Antibody Fv variants against a bacterial PIN domain nuclease

Target nuclease: MKLLLDTHAALWWVSGDDRFGATAERLVLDADAQVLLSAVVMWEVTVKQALGKLTVPPNWSQTLLSGGAHELPITLRHAAKVGDLPEHHRDPFDRLLVAQALTEDATVLSRDPALQAYGAAVAW

Starting Fv: VH: QVQLQESGPGLVKPSQTLSLTCSFSGFSLFIPLLAVGWIRQPSGKGLEWLAHINKDDNKYYNPSLKSRLTISKDTSKNQVSLKITSVTAADTAVYFCARITILDLSISSWGQGTLVTVSS VL: DIQMTQSTSSLSASVGDRVTITCRASQSIDHSLNWYQQKPGKAVKLLIYWDSTLHSGVPSRFSGSGSGTDYTLTISSLQQEDFATYFCQQGYSLPITFGQGTKLEIK

Structure prediction before any mutation:
Amino acid sequence: MKLLLDTHAALWWVSGDDRFGATAERLVLDADAQVLLSAVVMWEVTVKQALGKLTVPPNWSQTLLSGGAHELPITLRHAAKVGDLPEHHRDPFDRLLVAQALTEDATVLSRDPALQAYGAAVAW
Amino acid sequence: QVQLQESGPGLVKPSQTLSLTCSFSGFSLFIPLLAVGWIRQPSGKGLEWLAHINKDDNKYYNPSLKSRLTISKDTSKNQVSLKITSVTAADTAVYFCARITILDLSISSWGQGTLVTVSS
Amino acid sequence: DIQMTQSTSSLSASVGDRVTITCRASQSIDHSLNWYQQKPGKAVKLLIYWDSTLHSGVPSRFSGSGSGTDYTLTISSLQQEDFATYFCQQGYSLPITFGQGTKLEIK
Repeated sequence: MKLLLDTHAALWWVSGDDRFGATAERLVLDADAQVLLSAVVMWEVTVKQALGKLTVPPNWSQTLLSGGAHELPITLRHAAKVGDLPEHHRDPFDRLLVAQALTEDATVLSRDPALQAYGAAVAW
Repeated sequence: QVQLQESGPGLVKPSQTLSLTCSFSGFSLFIPLLAVGWIRQPSGKGLEWLAHINKDDNKYYNPSLKSRLTISKDTSKNQVSLKITSVTAADTAVYFCARITILDLSISSWGQGTLVTVSS
Repeated sequence: DIQMTQSTSSLSASVGDRVTITCRASQSIDHSLNWYQQKPGKAVKLLIYWDSTLHSGVPSRFSGSGSGTDYTLTISSLQQEDFATYFCQQGYSLPITFGQGTKLEIK
């Protein structure tokens, strides 16, 4: 099962924040799980840090990769898929993350069930 | 619900070995981003980190006590154990089990603590 | 080893007061500073990690700030349940080290 972390899921997991939750924890620990860390998440974190809206340790992404997450780069196919999405949601980070999930046949690990409106599988 | 429970002898004679066990639930030490460890507090005093152990059996000890400390885990039982050899009255403290986040070394969850007294 | 100093060991305040507790590191710790609350007979509670991030379930009256060597915990309007001992702790490097604690007492 491919699990694609949203930004909050990634940051709560790497920070040991209880908002990650026991169900999400069981999903990522499943032996068949492939946990994906998207470049979209890094981009969102970088933008929010520059705006003063987020503070995180500088090694957060390397800690996730060392912990067994796999990097998912943004491809032309991912970017093109964004154009197929309905206009339910205006957050460009969420739209691209969902486009990646649909392209890669991955389940988005997110507390926000509204991402299902794009046809993506969402778990939490 | 994350829970950590300390188990220890209560009373230990000087020069003996103090053995502590932490049983935890609501999380797994199979998580690569977490560690479990031990912090102590002598009566009316500050907090002192002792040791922690992660999923990969990497062990970290307070250098001031390293020669006397041994940390180990039993992942199948969700347990982490600490031994302190050659105890003295200075080892009298409340001992806390701690869930430690590897990223920032924060202690996200603490046990209630168990008092260990070193006395004849 | 990085020494953490809380210069005030005891602080008296009244319900409704704004309270500031300070913590100084012996070297720069790049926001790697955590705050804990300890009450007698209760488990120690994480309040704030990474300088300013509130832990789950912590009331918004708690806030953290700082940089370099100097960090503060602020309680904007003190409540009855906030009378406790507060510890800072650096997570920049091993060994993990704590401040001596600041006991917040009813005036």

The site combined helical residues, including W13, V14, S15, E25, L29 and W60, with the loops G16 to R19 and T55 to N59. Target residues carry no prefix, while H: and L: mark the binder's heavy and light chains, each numbered sequentially. All structures and binding changes were computed, not measured. Each candidate was built on the best design so far, the incumbent, which only an improvement displaced.

1. H:S106->T in CDR-H3 was paired with L:D30->Y in CDR-L1. The starting Fv had no reliable pose, so the old contacts were unknown. With both replacements in place, the binder was predicted to underperform the incumbent. It too lacked a reliable pose, leaving the loss unexplained.

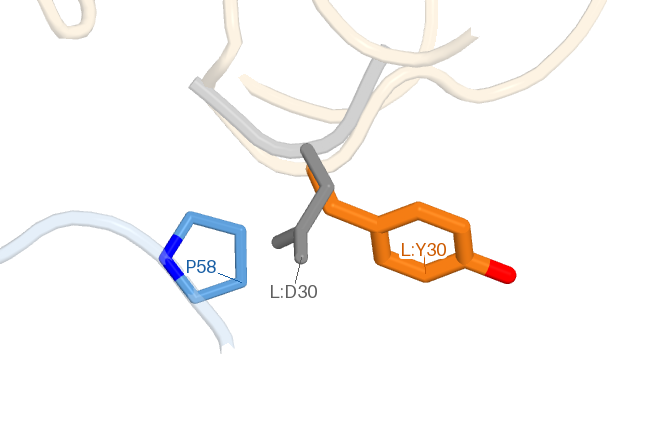
L:D30->Y is shown with P58, the old side chain gray, the new one orange and the target blue. The close-ups each come from a single predicted structure, whose polar contacts are dashed; some don't hold up in repeat predictions, and the text doesn't count them.

2. L:W50->V altered a CDR-L2 residue whose partners were likewise unknown. When it was introduced, predicted binding declined. Valine offers much less surface than tryptophan, but the pose remained too uncertain to identify a lost contact.

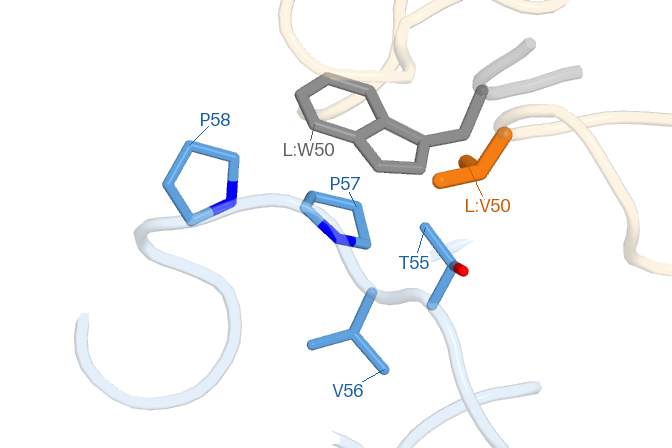
L:W50->V is shown with T55, V56, P57 and P58.

3. H:F27->R in CDR-H1 accompanied H:L103->W in CDR-H3, neither position having assignable contacts. Carrying both, the binder formed a weaker modelled interaction than the incumbent. No trustworthy pose emerged, and neither replacement could be singled out.

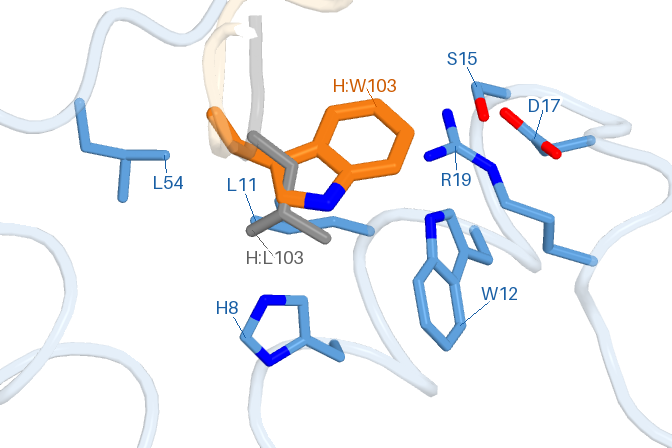
H:L103->W is shown near W12, S15 and D17, with the old binder laid onto the new pose.

4. H:R99->Y exchanged a charged CDR-H3 residue of undetermined contacts for a neutral aromatic one. It was predicted to reduce affinity. The charge may have mattered, although the binder's placement was still unresolved.

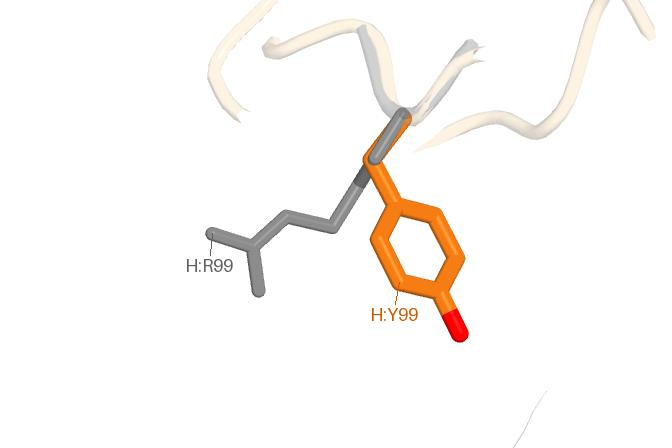
H:R99->Y is shown with the old binder laid onto the new pose and no target residue nearby.

5. H:L33->F enlarged a CDR-H1 residue with no established partners. With it in place, the binder was predicted to outperform the incumbent by far, and succeeded it. A well-defined pose appeared, with H:F33 against W13, V14, T63, L64 and G67. The broad ring probably anchored the Fv on this largely nonpolar helical patch.

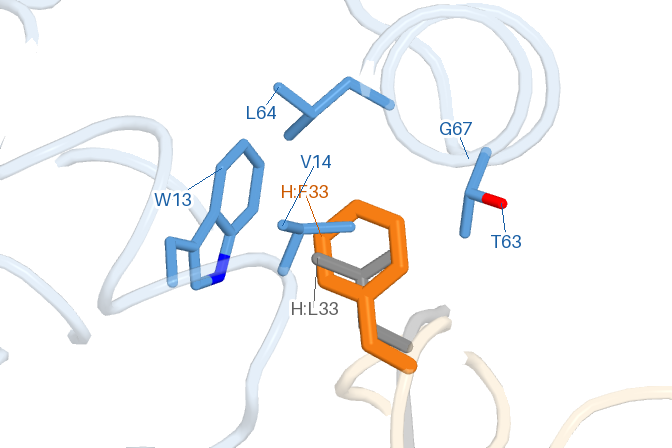
H:L33->F is shown with W13, V14, T63, L64 and G67.

6. H:F33->L removed that ring from its patch, while L:T53->S trimmed a CDR-L2 residue that grazed T55. When both were introduced, predicted binding declined sharply. The pose became uncertain again. Given candidate 5, loss of the ring was the likelier cause.

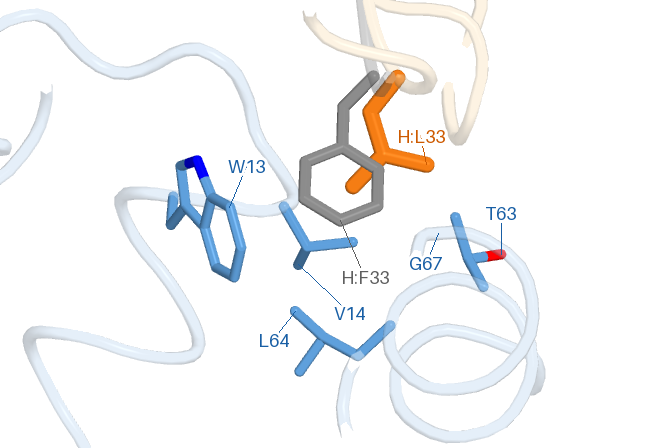
H:F33->L is shown near W13, V14 and T63, with the variant laid onto the earlier pose.

7. H:T101->M replaced a CDR-H3 threonine that rested on S15 and hydrogen-bonded to its backbone, and L:S56->E replaced a CDR-L2 serine lying against R19. Carrying both, the binder formed a far weaker modelled interaction. Methionine touched S15 and G16 without the hydrogen bond, while glutamate met D18 and R19 and sat close to D17. Charge repulsion, a poorly fitting methionine or both could have been responsible.

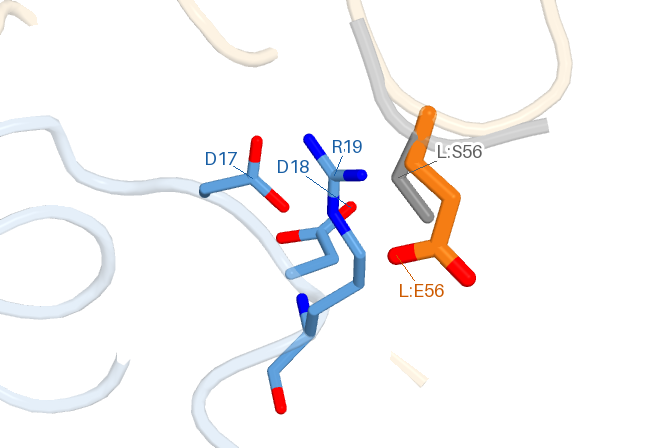
L:S56->E is shown with D17, D18 and R19.

8. H:I31->V shortened a CDR-H1 residue touching E25 and L29. It was predicted to roughly preserve affinity, and the incumbent stayed. Valine reached only E25, suggesting that the L29 contact contributed little.

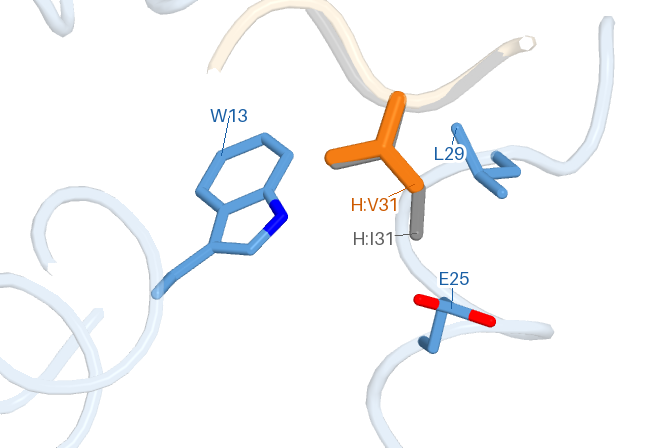
H:I31->V is shown with W13, E25 and L29.

9. H:T101->Y and H:D104->W changed two CDR-H3 residues, the first bonded to the S15 backbone and the second just reaching P57. With both in place, the binder was predicted to fall far below the incumbent. No dependable pose remained, perhaps because the loop could not fit two bulky rings against the target.

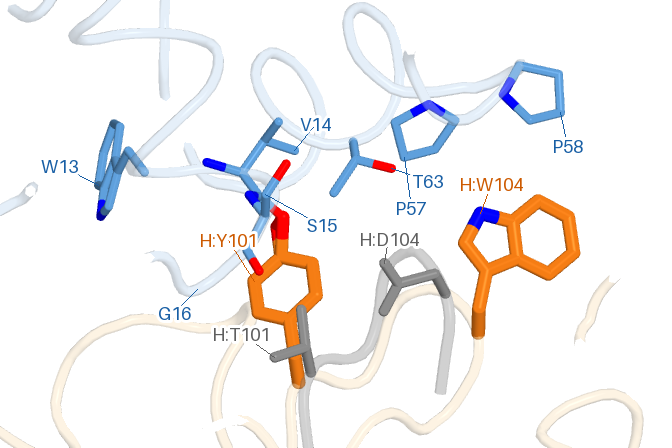
H:T101->Y and H:D104->W are shown near V14, S15, G16 and P57.

10. H:T101->L again replaced the partner of S15, alongside L:S52->H at a CDR-L2 position that brushed T55. When both were introduced, predicted binding declined steeply. Leucine lay against S15 and G16 without the backbone bond. Histidine gained a hydrogen bond to T55, but those from L:Y49 to D17 and from the L:L54 backbone to R19 disappeared. Added bulk at either position may have shifted the light chain.

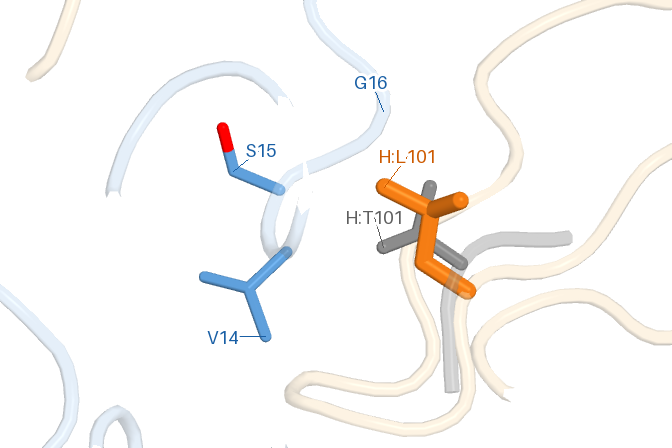
H:T101->L is shown with V14, S15 and G16.

11. H:F30->L in CDR-H1 and H:D104->L in CDR-H3 replaced residues in marginal contact with L29 and P57, respectively. Carrying both, the binder formed a stronger modelled interaction and became the incumbent. H:L30 still only skimmed L29, whereas H:L104 settled against S15 and P57. Trading a carboxylate for nonpolar packing plausibly helped, although it was not tested alone. H:T101 lost its hydrogen bond to S15, so that bond was apparently dispensable here.

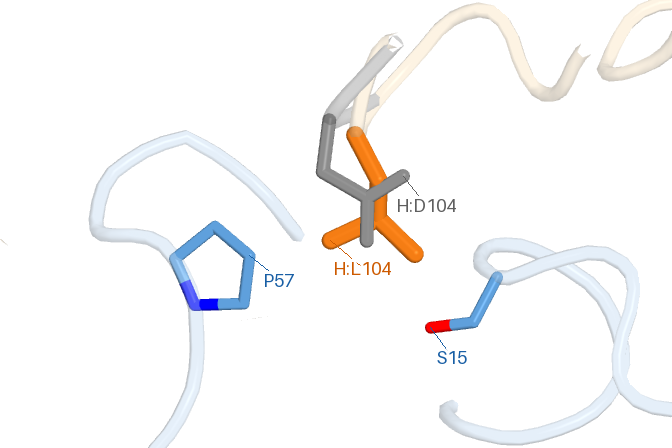
H:D104->L is shown with S15 and P57.

12. H:R99->H replaced an arginine that formed a salt bridge with D18 and a hydrogen bond to the G16 backbone, while L:D30->M changed a residue with no stable contact. The pair was predicted to reduce affinity greatly. Neither new residue engaged the target consistently. Histidine, shorter and mostly neutral, probably could not stand in for arginine, in keeping with the result for tyrosine in candidate 4.

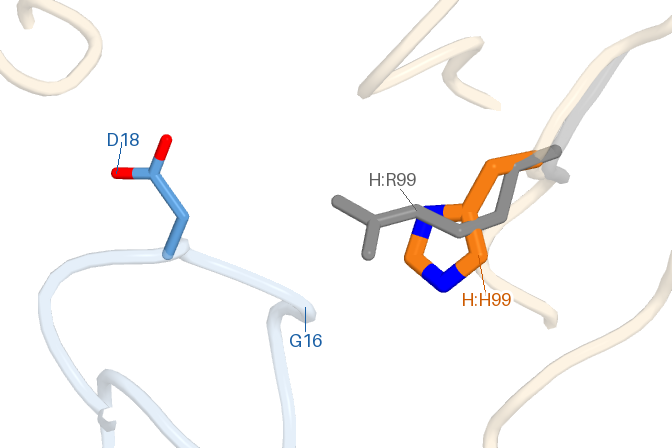
H:R99->H is shown with G16 and D18.

13. H:F33->L again took the ring from the W13 patch, this time with H:I107->V at a CDR-H3 position lacking stable contacts. With both in place, the binder was predicted to roughly match the incumbent, which was retained. Leucine kept W13, V14 and T63 but lost L64 and G67, and valine remained unengaged. L:H55 gained contact with D17, and L:S56 moved from R19 to D18. The contrast with candidate 6 suggested that packing by H:L104 had lessened dependence on the ring, though other residues also differed.

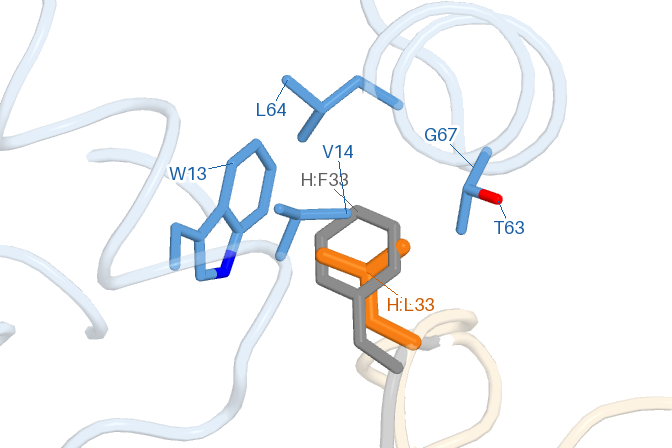
H:F33->L is shown with W13, V14, T63, L64 and G67.

14. H:L30->R and H:I31->N replaced neighbours that both touched L29, the first only faintly and the second also meeting E25. When they were introduced, predicted binding improved, giving a new incumbent. Arginine scarcely reached L29, but asparagine hydrogen-bonded to E25, as did the H:S28 backbone. Farther away, H:T101 gained contact with G16 and L:H55 hydrogen-bonded to D18. A polar amide probably suited E25 better than a hydrocarbon did, although the arginine may also have contributed.

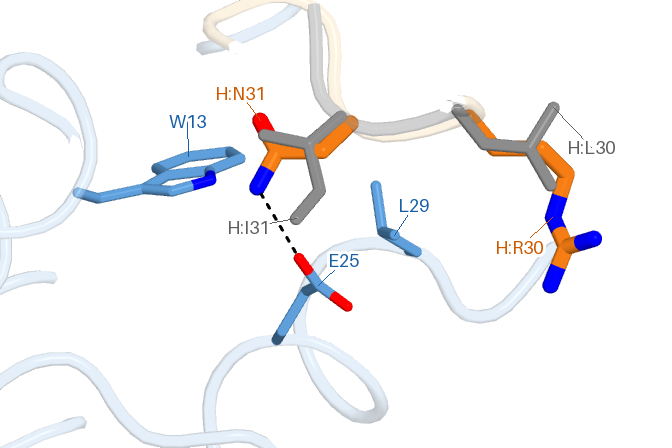
H:L30->R and H:I31->N are shown with W13, E25 and L29.

15. L:S56->Y enlarged the serine resting on R19. Carrying it, the binder formed a modelled interaction about as strong as the incumbent's, and the replacement was not kept. Tyrosine touched both D18 and R19, but the hydrogen bond from L:H55 to D18 vanished, so gain and loss may have cancelled.

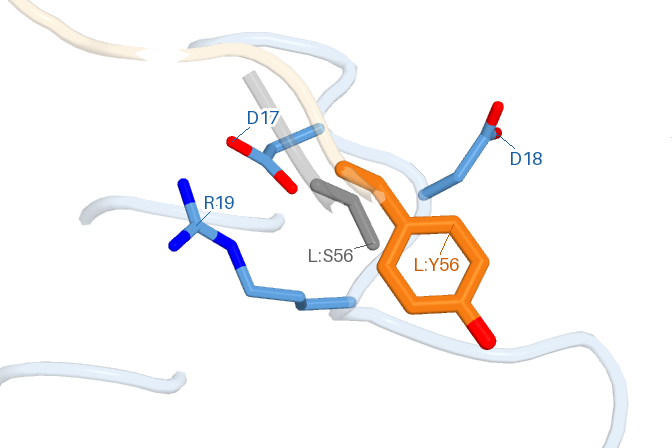
L:S56->Y is shown with D17, D18 and R19.

16. H:S28->R changed the CDR-H1 residue whose backbone bonded to E25, and H:S108->R changed a CDR-H3 residue lightly touching G16 and D18. Together they were predicted to reduce affinity. H:R28 kept the backbone bond and lay along E25 and L29, H:R108 formed a salt bridge with D17, and H:P32 reached W13. However, H:T101 lost S15 and G16, and H:L104 lost S15. Disturbed CDR-H3 packing seemingly outweighed the additions.

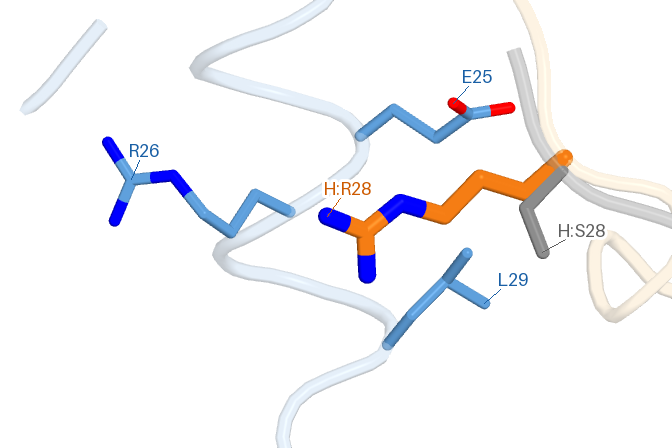
H:S28->R is shown with E25, R26 and L29.

17. L:L54->M altered a CDR-L2 residue whose backbone hydrogen-bonded to R19. With it in place, the binder was predicted to perform about as well as the incumbent, which stayed. The bond persisted, presumably because it depended little on the side chain.

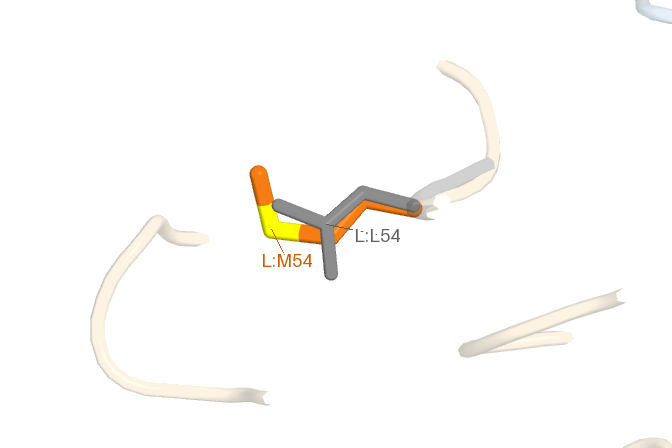
L:L54->M is shown with no target residue close enough to draw.

Candidate 14 was the best overall, with far stronger predicted binding than the start. Its net replacements were H:F30->R, H:I31->N, H:L33->F and H:D104->L.

Final Fv: VH: QVQLQESGPGLVKPSQTLSLTCSFSGFSLRNPFLAVGWIRQPSGKGLEWLAHINKDDNKYYNPSLKSRLTISKDTSKNQVSLKITSVTAADTAVYFCARITILLLSISSWGQGTLVTVSS VL: DIQMTQSTSSLSASVGDRVTITCRASQSIDHSLNWYQQKPGKAVKLLIYWDSTLHSGVPSRFSGSGSGTDYTLTISSLQQEDFATYFCQQGYSLPITFGQGTKLEIK

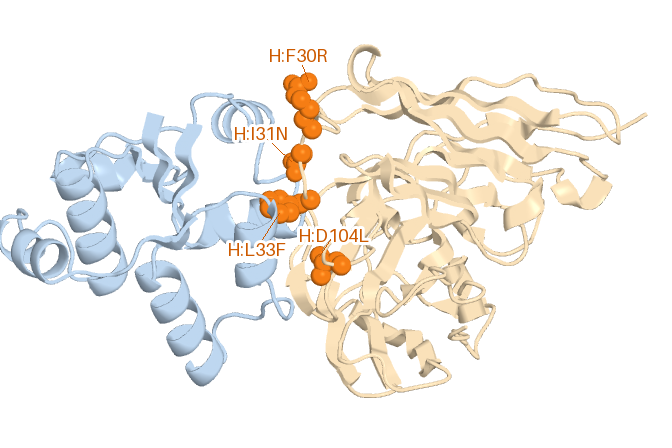
The final complex is shown with the target pale blue, the binder pale orange and side chains that differ from the start as orange spheres.

The predictions favored nonpolar packing flanked by matched polar contacts. An aromatic H:F33 suited the patch around W13 and L64, although leucine sufficed in one later background. H:L103 covered V14, P57, N59 and W60, H:L104 met S15 and P57, and L:W50 spanned T55 to P58 while hydrogen-bonding to the V56 backbone. At the acidic residues, the favored partners were a long cation, H:R99, for D18, and hydrogen-bond donors: L:Y49 for D17, L:H55 for D18, and H:N31 and the H:S28 backbone for E25.

The predictions argued against replacing H:R99 or shrinking L:W50. On the weaker evidence of paired replacements, they also favored keeping H:T101 small and avoiding tryptophan at H:L103 or H:L104, an acid at L:S56, and arginines at H:S28 and H:S108, whose new contacts came at the expense of packing around S15.